# Substitutions in a nanobody designed against UPF0102 protein A1D16_02585

The target, Flavihumibacter UPF0102 protein A1D16_02585: MKNANIRTGSYGEQQAVDYLQQLGHQVLHRNWKYQRREIDIISGYQQVLHFTEVKTRMRQQYGLPENAVHAKKLKNMQAAAAAFLELHPQWKRISFDVLAIDMSGENTEIHYFEDLS

The starting nanobody, numbered sequentially: QVQLVESGGGLVQAGGSLRLSCAASGRTLSSGTVGWFRQAPGKEREIVGAILVRYDKTYYADSVRGRVTISRDYAQNTVYLQMNSLKPEDTAVYYCAAFRFYVNLSYSRPSLYAYWGQGTQVTVSS

Predicted starting complex, target first:
Amino acid sequence: MKNANIRTGSYGEQQAVDYLQQLGHQVLHRNWKYQRREIDIISGYQQVLHFTEVKTRMRQQYGLPENAVHAKKLKNMQAAAAAFLELHPQWKRISFDVLAIDMSGENTEIHYFEDLS
Amino acid sequence: QVQLVESGGGLVQAGGSLRLSCAASGRTLSSGTVGWFRQAPGKEREIVGAILVRYDKTYYADSVRGRVTISRDYAQNTVYLQMNSLKPEDTAVYYCAAFRFYVNLSYSRPSLYAYWGQGTQVTVSS
Repeated sequence: MKNANIRTGSYGEQQAVDYLQQLGHQVLHRNWKYQRREIDIISGYQQVLHFTEVKTRMRQQYGLPENAVHAKKLKNMQAAAAAFLELHPQWKRISFDVLAIDMSGENTEIHYFEDLS
Repeated sequence: QVQLVESGGGLVQAGGSLRLSCAASGRTLSSGTVGWFRQAPGKEREIVGAILVRYDKTYYADSVRGRVTISRDYAQNTVYLQMNSLKPEDTAVYYCAAFRFYVNLSYSRPSLYAYWGQGTQVTVSS
């Protein structure tokens, strides 16, 4: 059996990809890494490029997870996005998102927070 | 925060039509989910349908499928519920509701909605 941390991360990322595809996103990259830049998921929807951080929770939490991305993490995402856009200048509109997956209850719940900037 | 106001309710004959409006103020409904719910006397509040506003993607309860249409006017910050071929069993208070700042494919549960209107009565007579 995979340990809980490995299973949770791997499984949560796949659920995030499936969710974005169900919404109509074209998933372009998973775990994009370039030099020291990292993005969990890069996807496109109607000419908007979405940079998505995936958060997975196995235990019950209080409150909404939309505050899961603190200011330093957002700056790191913006730097990674700038690097991606230098390589792919056709994209003119971008969005920074969080996709929170709550597996603490009987059913998995996904909350997708768009345009956090 | 957002305030939601329903309008367009009233008395209508069976077989008739009504269009309900859900106007939002305070902020734009730009990236959230808006749901229409109804509650008949003595019954639990139930989903009628929902729209993922940014995606213009709509969902309907089986009990009303084919008879209702949800649409949006993005510029007017308003969501509509067009109801056709109304039946006496459609008699209820109708509510619009909105998520807080997120999209969720689990749109039918009232507990997921942070903002609610006060409701508008629809009465369908035989």

Every structure and outcome here was predicted computationally, and none was measured in a laboratory.

1. With the starting nanobody as the template, the first variant combined Tyr55Arg and Val103Ser. In CDR2, Tyr55 had packed against target Leu23, His25, Tyr45 and Glu114, hydrogen-bonding to His25 and Glu114. In CDR3, Val103 had lain against target Leu23 and Tyr112, its backbone bonded to Tyr19 and Tyr112. The pair was predicted to reduce affinity. The variant could not be placed reliably, perhaps because both substitutions removed nonpolar surface beside target Leu23.

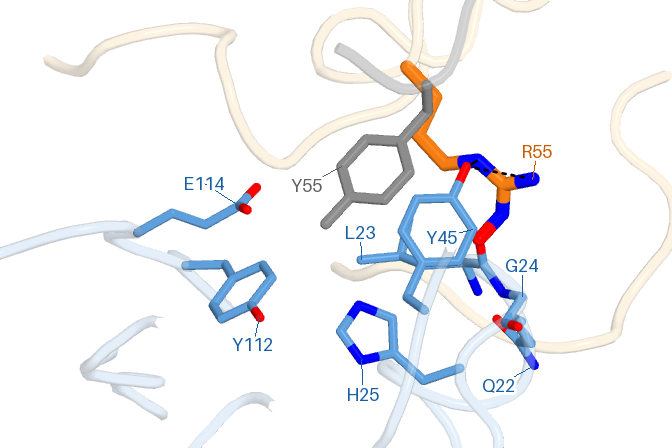
Tyr55Arg near target Leu23, His25, Tyr45 and Glu114, with the old side chain gray, the new one orange and target residues blue. Here and below, any dashes link polar atoms that lie close in one sampled model; only those that persist from model to model count as bonds in the text.

2. Leu52Phe and Arg100Asp changed peripheral residues: Leu52 in CDR2 had grazed target Leu23, and Arg100 in CDR3 had brushed target Leu64, Glu66 and Phe113. Introducing them gave looser predicted binding. No dependable arrangement emerged, though a negative aspartate may have been repelled by target Glu66.

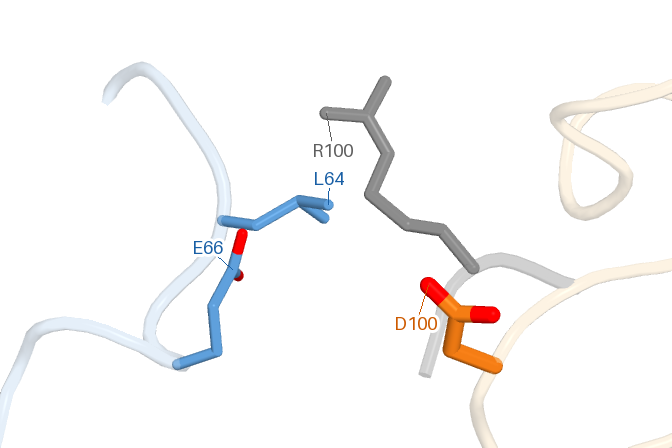
Arg100Asp, overlaid on the template's pose, near target Leu64 and Glu66.

3. Ser31His, Leu52Ala and Tyr102Lys spanned all three CDRs. Ser31 and Leu52 had only skimmed target Glu114 and Leu23, respectively, while Tyr102 had packed against target His111 and Phe113. The set seemed to hurt modelled binding. Its placement was uncertain, but a charged, flexible lysine was plausibly a poor replacement for a ring resting against other rings.

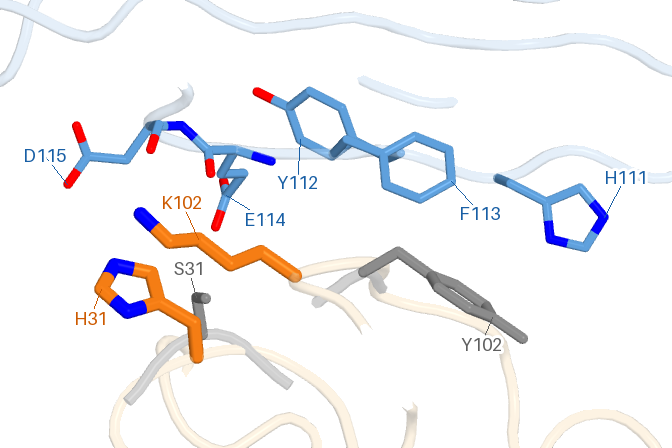
Tyr102Lys and Ser31His, overlaid on the template's pose, near target His111, Phe113 and Glu114.

4. Arg54His, Tyr55Ile and Tyr102Leu replaced a CDR2 arginine that had formed a salt bridge with target Glu114, along with the tyrosines beside target His25 and Phe113. Predicted binding was impaired, and the complex was poorly defined. Histidine, shorter and mostly neutral, probably could not sustain the bridge, and neither aliphatic replacement offered a ring or hydroxyl.

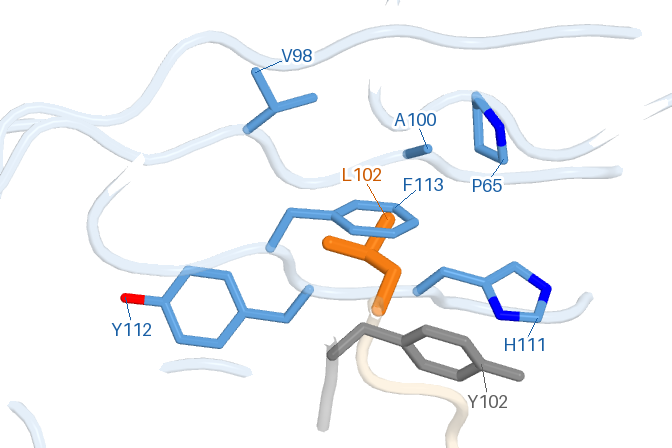
Tyr102Leu, overlaid on the template's pose, near target His111, Tyr112 and Phe113.

5. Tyr55Arg returned with Phe101Val. Tyr55 had nestled beside target Leu23 and His25, while Phe101 in CDR3 had lightly touched target Tyr112, Phe113 and Glu114. Placed in the template, they shifted predicted binding unfavorably, leaving no trustworthy pose. Arginine could in principle have paired with target Glu114, but charge may not have compensated for lost aromatic packing.

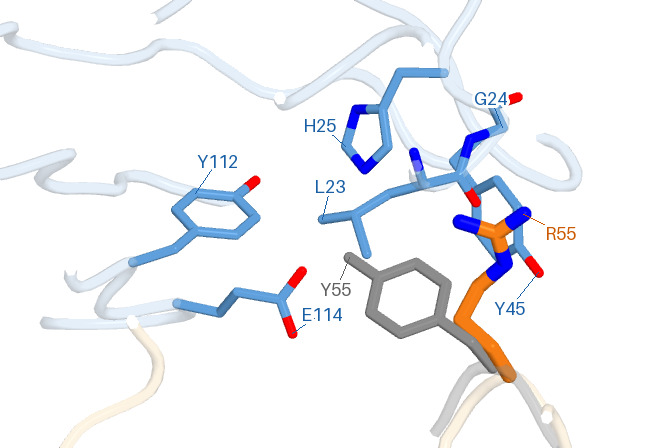
Tyr55Arg, overlaid on the template's pose, near target Leu23, His25 and Glu114.

6. Ser31Ala and Leu52Met were mild substitutions at residues that had just reached target Glu114 and Leu23, respectively. They were predicted to reduce affinity. The binder's position became uncertain, which such faint original contacts did not explain.

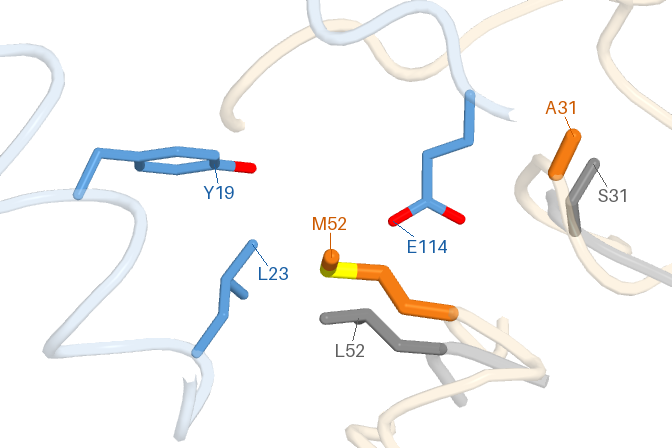
Leu52Met and Ser31Ala near target Tyr19, Leu23 and Glu114.

7. Tyr55Trp enlarged the ring beside target His25 and came with Asn104Ser and Leu105Tyr in CDR3. Asn104 had hydrogen-bonded to target His111 and the Ile110 backbone, and Leu105 had rested against target Tyr19. Together they loosened predicted binding. No convincing complex resulted; the larger rings may have fitted badly, or serine may have fallen short of asparagine's partners.

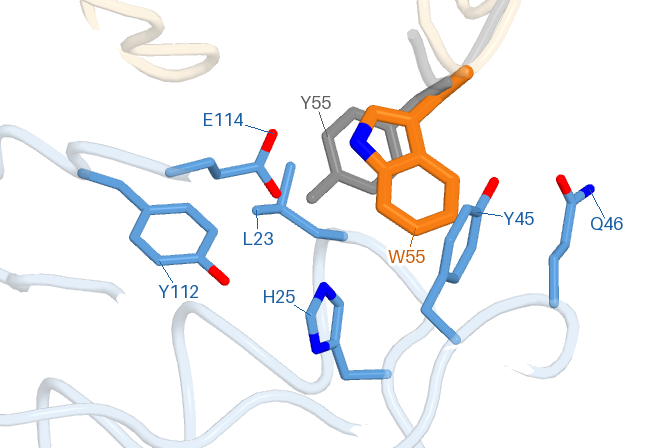
Tyr55Trp, overlaid on the template's pose, near target Leu23, His25, Tyr45 and Glu114.

8. Ser31Asn, Tyr55Thr and Val103Phe altered the marginal contact with target Glu114, the ring beside target His25 and the valine against target Leu23 and Tyr112. The combination seemed to hurt modelled binding, and its geometry was unreliable. Threonine probably held its hydroxyl too near the main chain to replace tyrosine's, while phenylalanine may have crowded the neighboring backbone bonds.

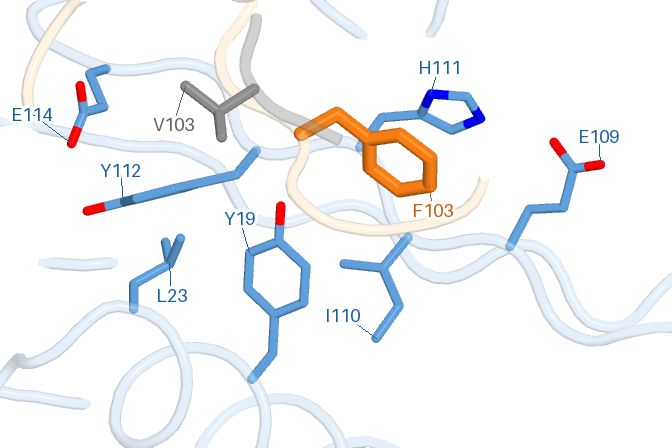
Val103Phe, overlaid on the template's pose, near target Tyr19, Leu23 and Tyr112.

9. Arg54Asp, Tyr55Phe and Phe101Trp changed residues that had all reached target Glu114, through a salt bridge, a hydrogen bond and a glancing contact, respectively. Binding was predicted to be impaired, with no clear docking arrangement. Aspartate would have faced a like charge and phenylalanine lacked the hydroxyl, so the hydroxyl's own importance could not be separated out.

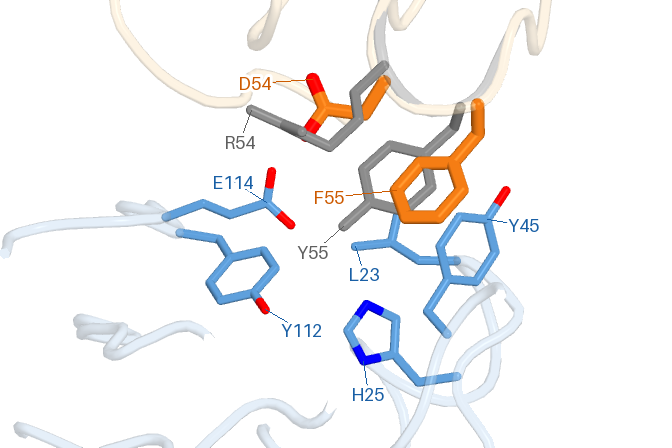
Tyr55Phe and Arg54Asp, overlaid on the template's pose, near target His25, Tyr45 and Glu114.

10. Tyr55Ser and Asn104Ser shortened side chains that had hydrogen-bonded to target His25 and Glu114, and to target Ile110 and His111, respectively. In the template they shifted predicted binding unfavorably. The pose was doubtful; serine was still polar, but probably lacked the reach and packing surface of the originals.

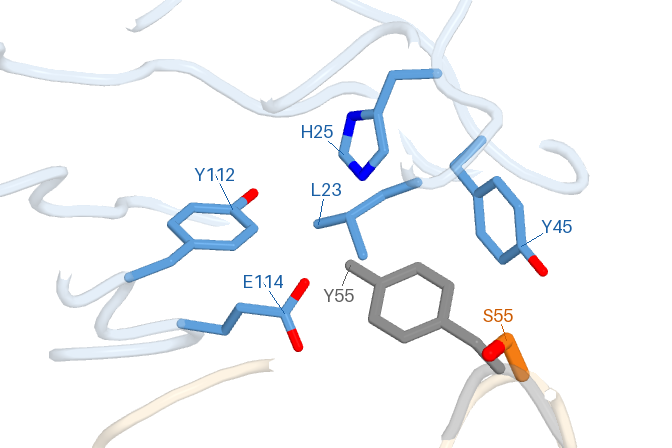
Tyr55Ser, overlaid on the template's pose, near target Leu23, His25 and Glu114.

11. Leu52Ile, Arg54Tyr and Lys57Glu all lay in CDR2. Leu52 had grazed target Leu23, Lys57 had packed against it, and Arg54 had paired with target Glu114. The set was predicted to reduce affinity and could not be positioned with confidence. Removing the salt bridge while making the loop more negative may have weakened attraction to that glutamate.

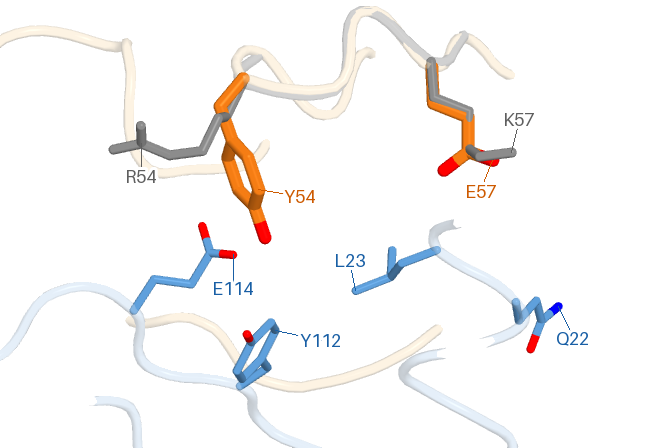
Arg54Tyr and Lys57Glu, overlaid on the template's pose, near target Gln22, Leu23 and Glu114.

12. Phe101Tyr added a hydroxyl to the ring skimming target Tyr112, Phe113 and Glu114, and Asn104Leu replaced the amide bonded to target Ile110 and His111. Introducing them gave much tighter predicted binding, and this variant became the template. The pose shifted: Tyr101 packed against target Leu64, Tyr112 and Phe113, while Leu104 packed against target Tyr19 and Ile110 and bonded backbone to backbone with Ile110. Binder Tyr102 took over Val103's backbone bond to target Tyr112 and traded packing on Phe113 for Glu114. Binder Arg54 gained target Leu116, and binder Leu105 left target Tyr19. CDR3 had probably seated better along the target's strand, though neither substitution could be credited alone.

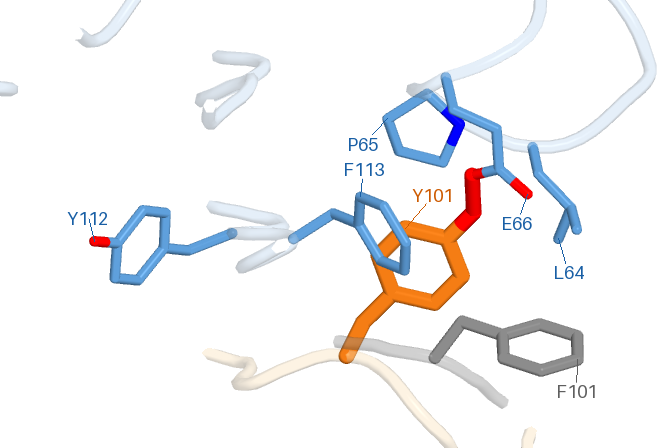
Phe101Tyr near target Leu64, Tyr112 and Phe113.

13. Leu52Arg, Phe99Arg and Val103Ser came next. In the new template, Leu52 had brushed target Tyr19 and Leu23, Phe99 in CDR3 had made no consistent contact, and Val103 had packed against target His111, its backbone bonded to Tyr19. The set seemed to hurt modelled binding severely, leaving the pose unresolved. Serine offered less packing, and arginines at formerly hydrophobic positions may have disturbed the loops themselves.

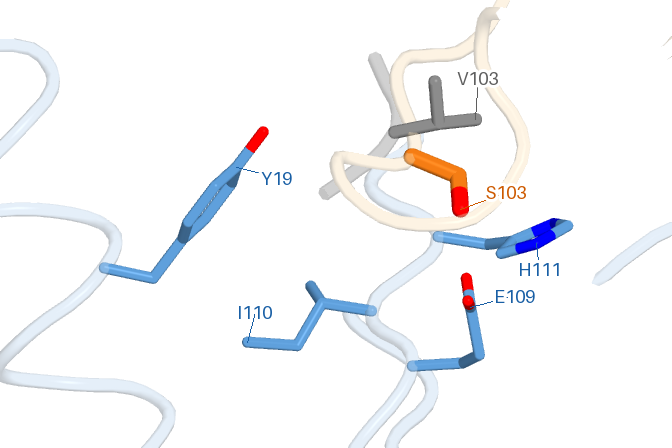
Val103Ser, overlaid on the template's pose, near target Tyr19, Ile110 and His111.

14. Lys57Ser, Tyr101Trp and Leu104Ala changed a lysine now only grazing target Gln22 and Leu23, the ring against target Leu64, Tyr112 and Phe113, and the leucine against target Tyr19 and Ile110. Predicted binding was greatly impaired, and no reliable placement was found. Tryptophan may have been too bulky for its site, and alanine too small to fill leucine's.

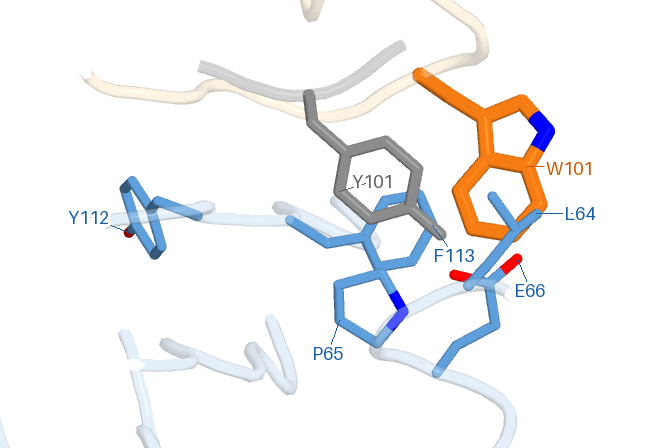
Tyr101Trp, overlaid on the template's pose, near target Leu64, Tyr112 and Phe113.

15. Tyr102Asn and Leu104Val shrank residues along the target's strand. Tyr102 had packed against and hydrogen-bonded to target Tyr112 and Glu114, while Leu104 had packed against target Tyr19 and Ile110, bonding to the latter's backbone. The pair shifted predicted binding very unfavorably. Asn102 kept the hydrogen bonds but lost the packing, whereas Val104 kept the packing but lost the backbone bond. Binder Val103 also lost its bond to target Tyr19, and binder Arg54 left target Leu116. This suggested that the strand needed packing and backbone pairing together.

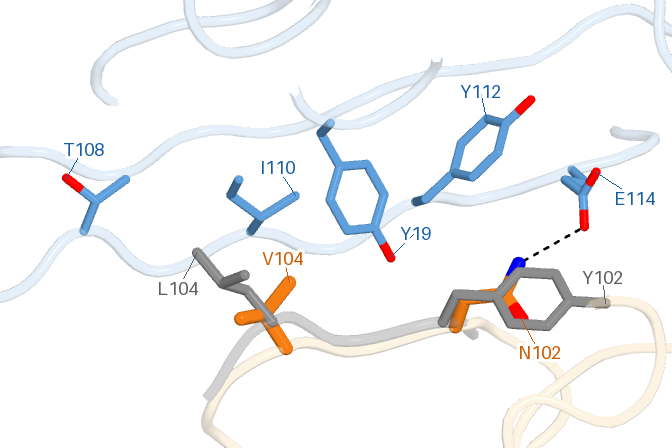
Tyr102Asn and Leu104Val near target Tyr19, Ile110, Tyr112 and Glu114.

16. Tyr101Phe removed the hydroxyl from the ring beside target Leu64, Tyr112 and Phe113. It came with Ser106Leu in CDR3, where serine had packed against target Glu109 and hydrogen-bonded to Glu109 and His111. The pair was predicted to reduce affinity sharply, and the complex became ill-defined. Either Tyr101's hydroxyl mattered, although it had no identified bonding partner, or leucine was too large and nonpolar for position 106, or both.

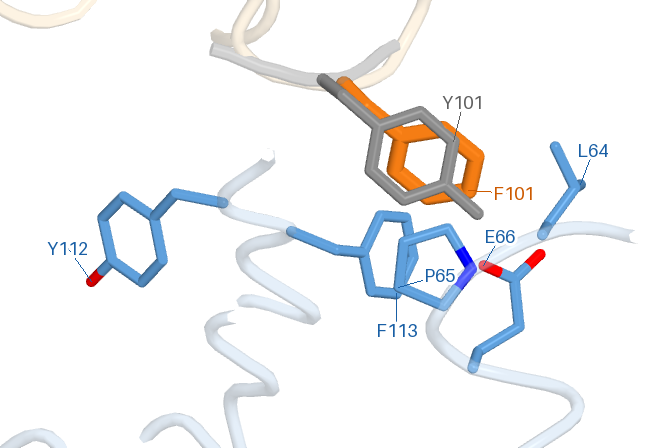
Tyr101Phe, overlaid on the template's pose, near target Leu64, Tyr112 and Phe113.

17. Leu104Asn, Leu105Asn and Ser106Gly rewrote consecutive CDR3 positions. Leu104 had contacted target Tyr19 and Ile110, Leu105 had leaned on target Asn107, and Ser106 had bonded to target Glu109 and His111. Introducing them gave tighter predicted binding, and this variant became the template. Asn104 retained leucine's packing and backbone pairing, added packing against target Glu109, and hydrogen-bonded to the backbones of target Thr108 and Ile110. Asn105 only brushed target Thr108, and Gly106 made no lasting contact. Binder Arg109 formed a salt bridge with target Glu109, while binder Arg54 left target Leu116. Glycine's flexibility may have helped the amide settle against the strand, but the individual contributions remained unknown.

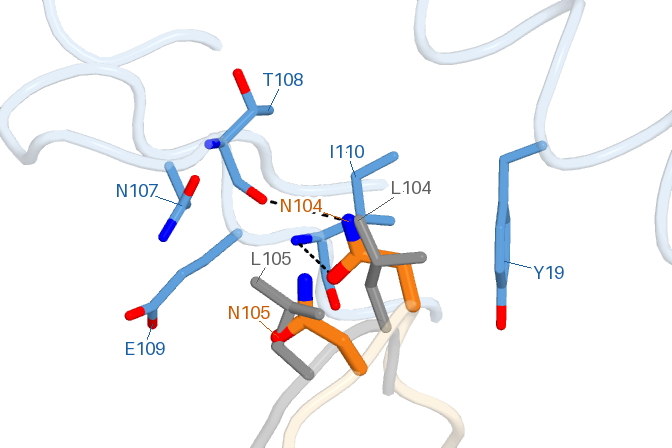
Leu104Asn and Leu105Asn near target Tyr19, Asn107, Thr108 and Ile110.

18. Tyr55Leu and Lys57Val put aliphatic side chains in CDR2. Both original residues had packed against target Leu23, and Tyr55 had kept its contacts with target His25, Tyr45 and Glu114. The pair seemed to hurt modelled binding badly, with no credible pose. Hydrophobicity alone probably could not replace tyrosine's flat ring and hydrogen bonds.

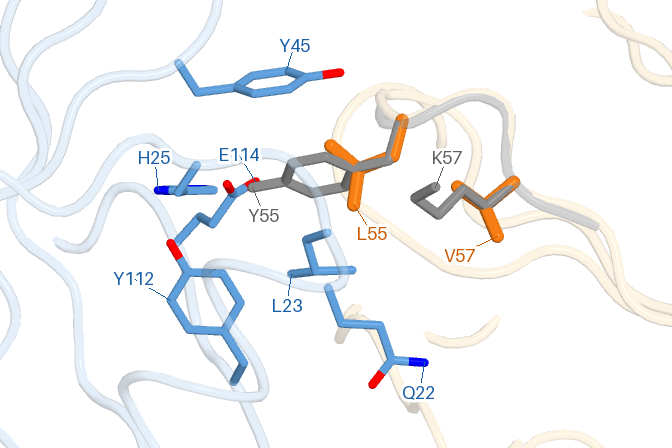
Tyr55Leu and Lys57Val, overlaid on the template's pose, near target Leu23, His25 and Glu114.

The best design was variant 17, with a confidently modelled interface and far better predicted binding than the start. Because position 104 had returned to asparagine, it carried only Phe101Tyr, Leu105Asn and Ser106Gly.

Its sequence: QVQLVESGGGLVQAGGSLRLSCAASGRTLSSGTVGWFRQAPGKEREIVGAILVRYDKTYYADSVRGRVTISRDYAQNTVYLQMNSLKPEDTAVYYCAAFRYYVNNGYSRPSLYAYWGQGTQVTVSS

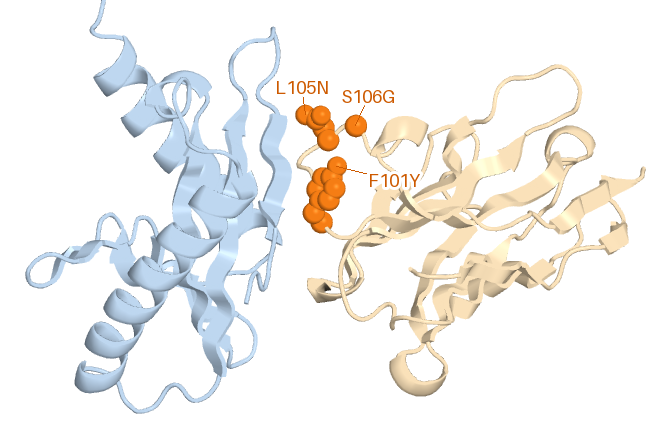
The final complex, with the target pale blue, the binder pale orange and side chains that differ from the start as orange spheres.

The predictions favored a CDR3 lying along the target's strand from Glu109 to Phe113. That meant tyrosines at binder positions 101 and 102, the first against target His111 and Phe113, the second against target Tyr112 and Glu114 and paired with the Tyr112 backbone. A compact valine at 103 packed against target His111 and bonded through its backbone to target Tyr19. Position 104 accepted leucine or asparagine, with asparagine's extra hydrogen bonds present in the best design, followed by a polar residue and glycine. Binder Arg109 supplied a positive partner for target Glu109.

In CDR2, the predictions favored Arg54, which paired with target Glu114, hydrogen-bonded to His50 and packed against Tyr45. They also favored Tyr55, combining packing around target Leu23 and Tyr45 with hydrogen bonds to His25 and Glu114, and Lys57 against target Leu23. Every variant that replaced Tyr55 or Tyr102, removed Arg54's charge, introduced an acidic residue or shrank position 104 fared worse. Since substitutions always came in groups, these were patterns to avoid rather than proven effects of single residues.